Substitutions in a minibinder against a LysR family regulator

The target is a predicted lactate-responsive regulator of the LysR family from an unclassified Psychrobacter, or possibly one domain of it.

Target sequence: MIEEGFDLAIRTAELEDSSLIARRLIDSQWVICATPDYLERHGTPQTPEQLRSHECLVYKFDHTANGIWPLYIDGTEQLLPVQGRFHSNHLNAIKQATLSDLGIAFLPQALVYEEMQQNTLIQILQRFTRKKMGMYAVYPKARQPDQKLKLLVAHLRESLHQKQAYYC

Starting binder: HRRPDEEDAERIRVIIDLGGVALTAEGAAEWLVEHANRPNHPIPLAVEVESARRFTDADGRIRYAVDISVSLIRQ

A model of the two together, with the target as the first chain:
């Protein structure tokens, strides 16, 4: 359920609510990554099953205890449970723990793009992750005639498309 | 007694909940303005930040609320 009092939400998953409009802004992805030092000490997993022998840093995006990574295995998306001692509901805390060699993380590419360009984080298991998740602008249907809101969404979409590589 | 410079502005509350977008409330506001201010667009907008704050929702998620004022740039 969307909390009251917003005109526009920007998020990576749309809510299924018939009172809301969702407009796709760009494609984005999440990446599995770790530091080179972690991978040298613990090995680089080559399959999703090998994650069982690693510390996985768990992002908890709601009150359910979710160490579940949606991975593409044999052409289908499967929900892979992962384990680890570090959990947080703040993605920056997960990123900082990853940078401190504490384990393997599943993070938005935009959060770690610079680190991947600098090789301070290494993307792994890339053939097993979904490449085209959406970033969405979400707003109430009652705002649908609002020209300034529609223009704002269009401006965001056009600007983000010029930076598509940052996200996916 | 309306002032002309207030006629075109609309206040919009934007909730941002993308981990890769911003790490602070100020960063969320900067991201929003960066992508909304397109002066060479055929219909350009002026976007001004009125406030930005971080909050934790009922599900324990960290989100950013950015209140902006949006107006059309004339000419």
């Amino acid at each position: 359920m969307i909390e009251e009092g917003f005109d526009l939400a920007i998020r990576t998953a749309e809510l299924e609510d018939s009172s809301l409009i969702a407009r796709r802004l760009i494609d984005s992805q999440w990446v599995i990554c770790a530091t080179p030092d972690y991978l040298e000490r613990h090995g680089t997993p080559q399959t999703p099953e090998q994650l069982r022998s690693h510390e996985c840093l768990v992002y908890k995006f709601d009150h359910t205890a979710n160490g579940i990574w949606p991975l593409y295995i044999d052409g289908t998306e499967q929900l892979l449970p992962v384990q680890g001692r570090f959990h947080s509901n703040h993605l920056n805390a997960i990123k900082q723990a990853t940078l401190s060699d504490l384990g393997i993380a599943f993070l938005p590419q935009a959060l770690v793009y610079e680190e991947m360009q600098q090789n301070t984080l290494i993307q792994i298991l890339q053939r097993f992750t979904r490449k085209k998740m959406g970033m969405y602008a979400v707003y109430p249907k009652a705002r649908q005639p609002d020209q300034k809101l529609k223009l704002l969404v269009a401006h965001l979409r056009e600007s983000l498309h010029q930076k598509q590589a940052y996200y996916c | 007694h309306r002032r002309p410079d207030e006629e075109d502005a609309e206040r919009i509350r934007v909730i941002i909940d993308l981990g890769g977008v911003a790490l602070t409330a100020e960063g969320a506001a900067e991201w929003l303005v960066e992508h909304a201010n397109r002066p060479n667009h055929p219909i350009p907008l002026a976007v001004e930040v009125e406030s930005a704050r971080r909050f934790t929702d009922a599900d324990g998620r960290i989100r950013y609320a950015v209140d902006i004022s949006v107006s059309l740039i004339r000419q």

All structures and binding effects described here are computed, not measured.

With the starting binder as the template, the best design so far, what does H41F do to a loop histidine that hydrogen bonds to target H155? Predicted binding is unchanged, and the template stays. Phenylalanine gives up the hydrogen bond but lies against target A154, H155 and E158, so broader contact may offset the loss.

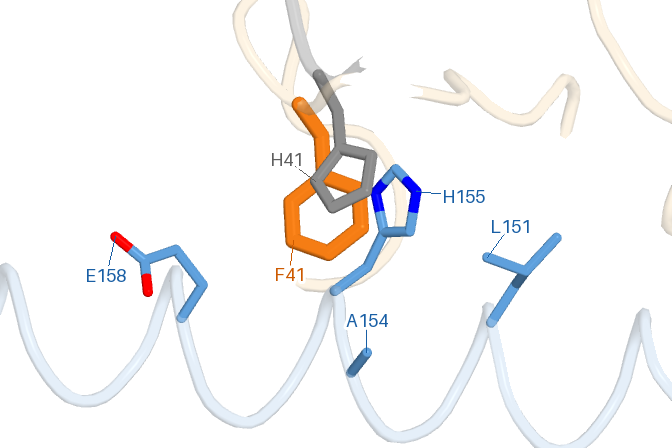
H41F is shown with the old side chain in gray, the new one in orange, and target L151, A154, H155 and E158 in blue. Dashes in these pictures mark polar contacts in a single prediction; the description keeps to bonds found in a majority of the models.

Binder loop residue L23 touches target N92 and L111, while R38 forms a salt bridge with target E158. What follows from L23S+R38S? The pair is predicted to be harmless and is not kept. S23 only grazes the target, but S38 still meets target H155, E158 and S159. Its backbone hydrogen bond to H155 may help replace the salt bridge.

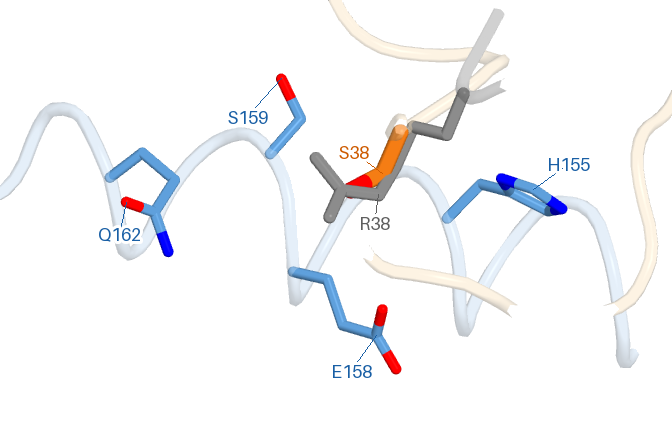
R38S is shown beside target H155, E158, S159 and Q162.

How does G19D+R61K fare, when the binder's loop G19 hardly reaches target L91 and P108, and its strand residue R61 pairs with target D62 near the positive target R11? Predicted binding is improved, and this variant becomes the template. D19 rests against target W30, Y59 and L91 and hydrogen bonds to Y59. K61 keeps contact with target F61 but loses both the salt bridge and the close approach to R11. Filling empty space and easing repulsion could each help, though neither is tested alone.

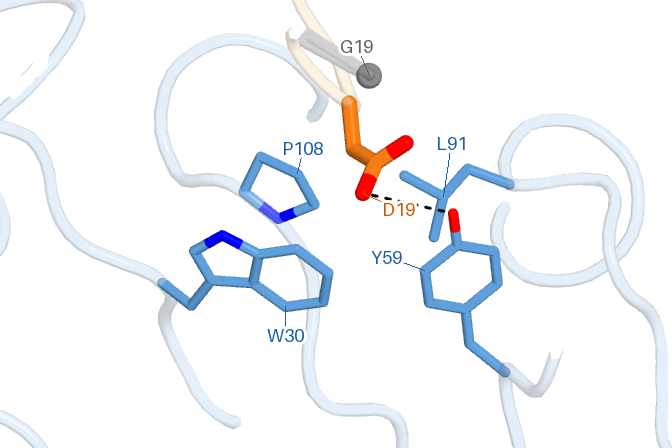
G19D is shown with target W30, Y59, L91 and P108.

The backbone of binder D8 bonds to target K148, and I15, in the first strand, pairs with target L8 and I10 while touching F6 and A9. Does D8Y+I15Q alter binding? By the model it makes little difference, so the template stands. Y8 and Q15 retain these contacts, probably because backbone hydrogen bonds can be made by many residue types.

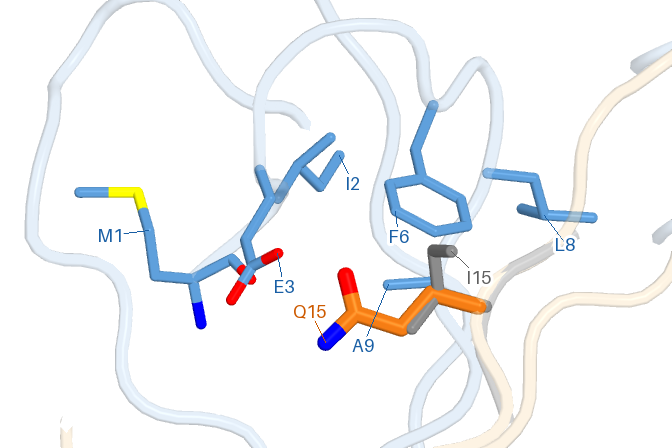
I15Q is shown near target I2, F6, L8 and A9.

What happens with I12H+G60I, where binder I12 touches target D7, L149 and L152, and G60 skims target F61 and N89? Computed binding stays level, and neither substitution is adopted. H12 hydrogen bonds to target D7 but leaves L152, and I60 spreads across target K60 to H63 and N89. Contacts lost at binder positions 18, 19 and 23 may cancel the gains.

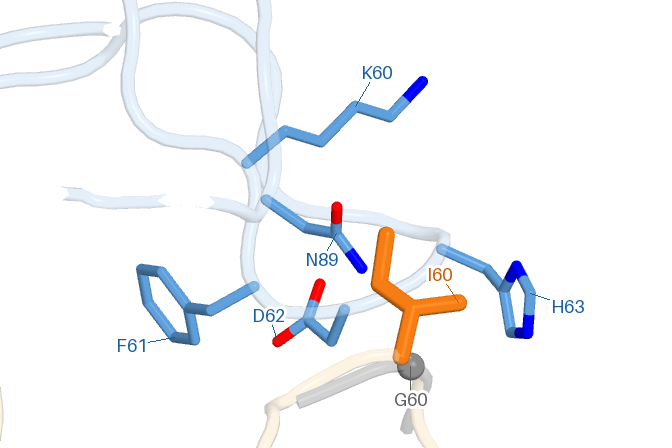
G60I is shown with target K60, F61, D62, H63 and N89.

In the template, H41 hydrogen bonds to target H155 and E158, and S71 brushes target K148. What does H41L+S71E do? Predicted binding is unchanged, as is the template. L41 still touches both partners, and E71 has no stable contact with the target. As with phenylalanine, the result suggests that nonpolar contact can stand in for hydrogen bonding at position 41.

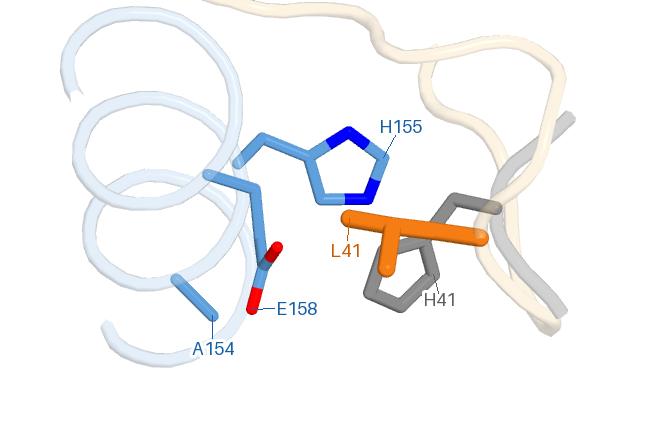
H41L is shown beside target A154, H155 and E158.

Binder helix residue H35 hydrogen bonds to target S159 and touches L160 and K163, whereas binder A58 has no lasting target contact. What is the effect of H35S+A58Y? The variant is about as likely to bind, by the model, and is set aside. S35 keeps only a backbone bond to target S159, while Y58 reaches target E3. New contacts around target E3 and E4 may compensate for the missing histidine ring.

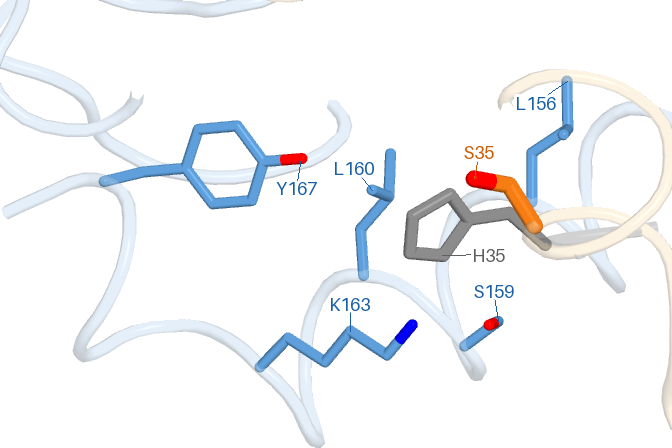
H35S is shown with target L156, S159, L160, K163 and Y167.

What about L18E+H35E, which replaces that same histidine and a loop leucine lying against target I10, R11, T12 and M135? Computed binding holds steady, and the template is retained. E18 instead hydrogen bonds to target H90 and the backbone of L91. E35 keeps the bond to target S159 and adds a salt bridge with K163. These polar gains plausibly balance the loss of the leucine's contacts and of binder D19's bond to target Y59.

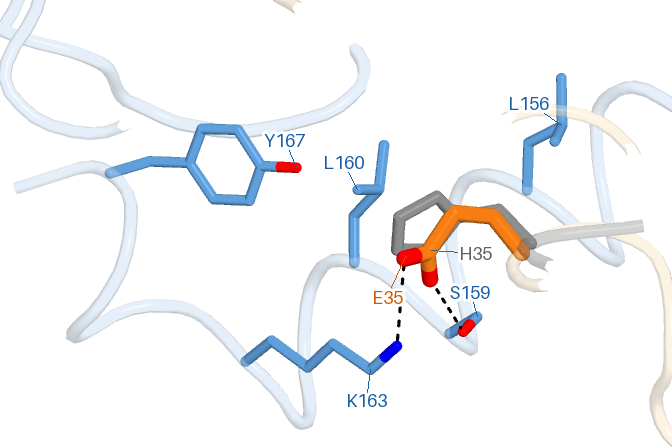
H35E is shown with target L156, S159, L160, K163 and Y167.

Binder E34, on the helix, forms a salt bridge with target K163, and I68, on the third strand, just reaches target L152. How does E34R+I68K turn out? Predicted binding is greatly reduced, and the variant is discarded. The binder shifts position, R34 has only a backbone bond to target K163, K68 finds no stable target partner, and binder I12 leaves target L149. Reversing the charge beside a lysine may be costly, and K68 may disturb the binder's hydrophobic interior, but the two effects cannot be separated.

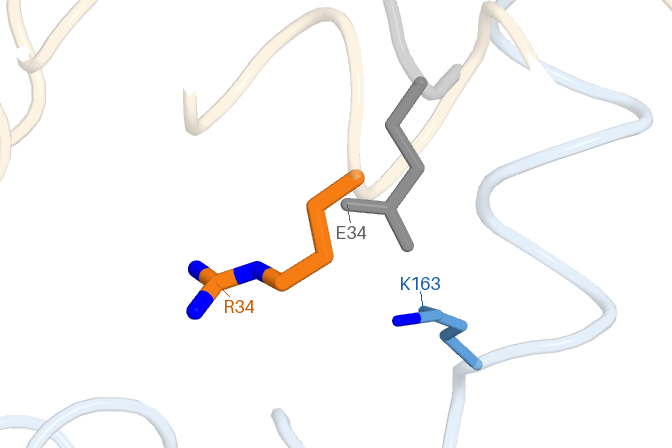
E34R is shown beside target K163.

What does S71W do at a third-strand position that only brushes target K148? It is predicted to be harmless and is not carried forward. Tryptophan makes the same marginal contact despite its size, suggesting that this side chain points largely away from the interface.

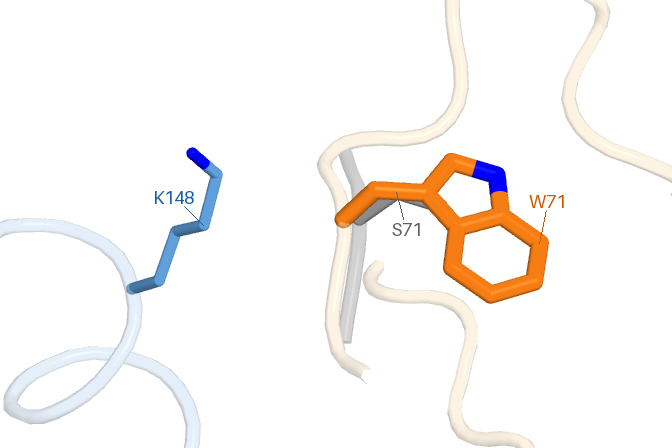
S71W is shown near target K148.

Binder A65, on the same strand, has no consistent target contact. What results from A65E+S71A, which also trims the serine near target K148? Predicted binding is unchanged, so the template remains. E65 does not engage the target either, and A71 stays at the fringe of K148. Both positions appear too peripheral for these substitutions to matter.

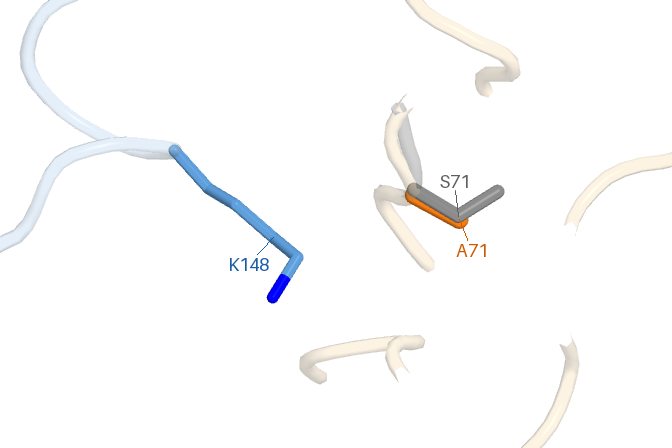
S71A is shown near target K148.

Does L72M matter, given that binder L72 lightly touches target K148 and L151? Computed binding stays about the same, and leucine is retained. Methionine makes fuller contact with target Q147, K148 and L151, but binder L18 leaves target T12 and binder D19 sits less closely against target Y59. The changes may simply offset each other.

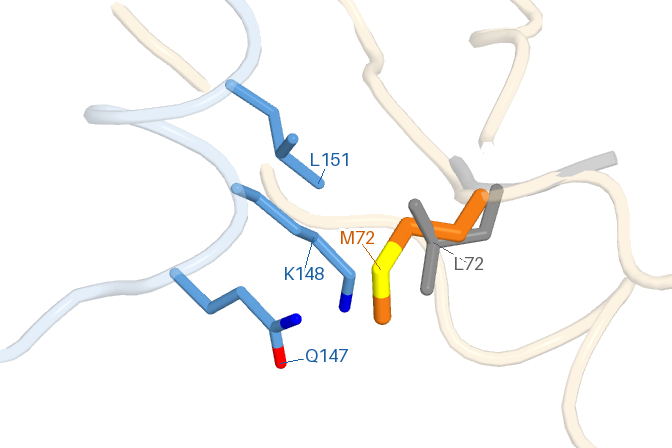
L72M is shown with target Q147, K148 and L151.

What comes of L18A, which shortens the loop side chain resting on target I10, R11, T12 and M135? Computed binding goes up, and this variant becomes the template. A18 still touches I10, R11 and M135 and adds a backbone-to-backbone hydrogen bond with I10. Binder V21, L23 and R54 gain contacts with target M135, L91 and H90, respectively. A small side chain probably lets the loop settle closer and extend the strand pairing, which neither leucine nor glutamate does here.

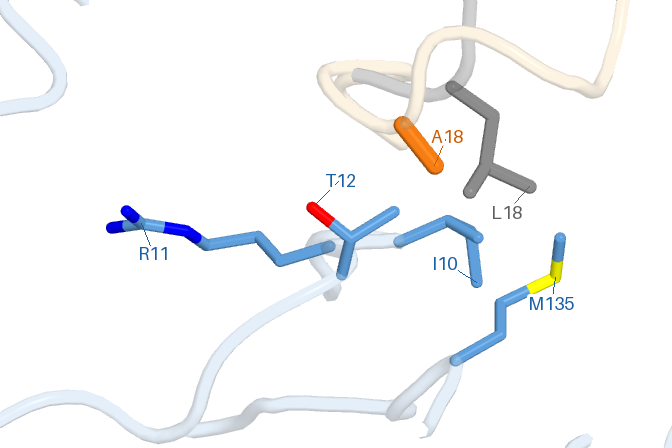
L18A is shown with target I10, R11, T12 and M135.

Binder D8 bonds through its backbone to target K148, and helix residue L32 makes only slight contact with target L156. What is the outcome of D8E+L32N? The variant is far less likely to bind, by the model, and is dropped. E8 keeps its backbone bond, N32 has no stable target contact, and binder I12 and A18 lose their contacts with target L149 and I10, respectively. Since position 8 tolerates tyrosine in another pair, L32N is the likelier cause, though it is not isolated. A polar residue there may loosen the helix from the binder's core.

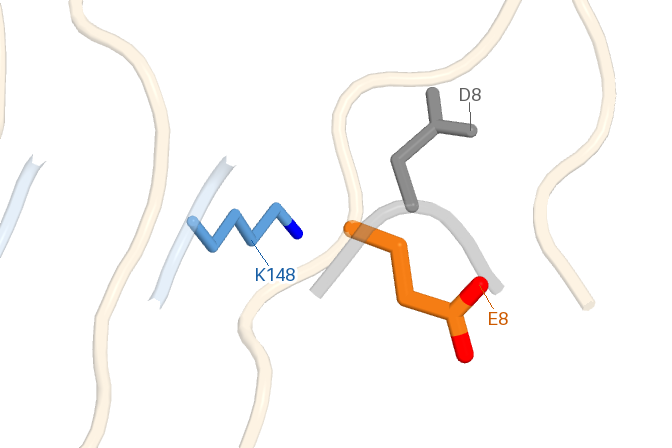
D8E is shown beside target K148.

How does L23T affect a loop leucine that now touches target L91, N92 and L111? Predicted binding is unchanged, and the template stays. Threonine keeps only the N92 contact. Together with the earlier serine variant, this suggests that leucine's hydrophobic contacts here contribute little.

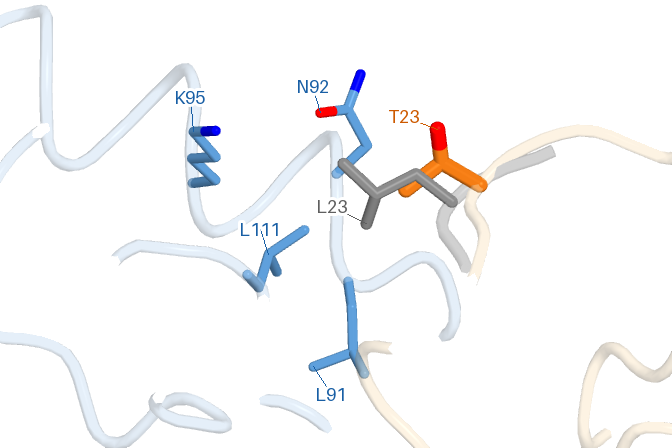
L23T is shown with target L91, N92, K95 and L111.

The best design overall carries L18A+G19D+R61K. Its predicted binding is improved over the start, and its interface is modelled with confidence.

Final binder: HRRPDEEDAERIRVIIDADGVALTAEGAAEWLVEHANRPNHPIPLAVEVESARRFTDADGKIRYAVDISVSLIRQ

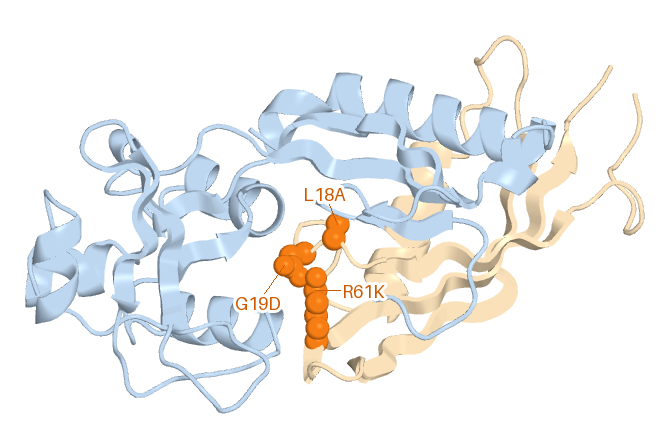
The final complex is shown with the target in pale blue, the binder in pale orange and the side chains that differ from the start as orange spheres.

The predictions favor a binder whose first strand and following loop, from R13 to A18, pair backbone to backbone with target D7, L8 and I10. Position 18 does best with a small side chain. Aspartate at 19, against target W30, Y59 and L91, is favored together with lysine at 61. A second surface holds the target's helix, with binder W31 against L160, binder H35 bonded to S159, binder L45 against L151 and L152, and the acidic binder E34 facing K163, although W31 and L45 are never varied.

Binder positions 15, 23, 35, 38, 41, 71 and 72 are among those that tolerate the substitutions tried, and extra contacts alone do not ensure better predicted binding. Both large setbacks include replacing a hydrophobic residue that hardly meets the target, L32 or I68, with a polar or charged one, and one also reverses the charge at 34. Although these substitutions come in pairs, the predictions favor keeping 32 and 68 hydrophobic and avoiding positive charge opposite target K163.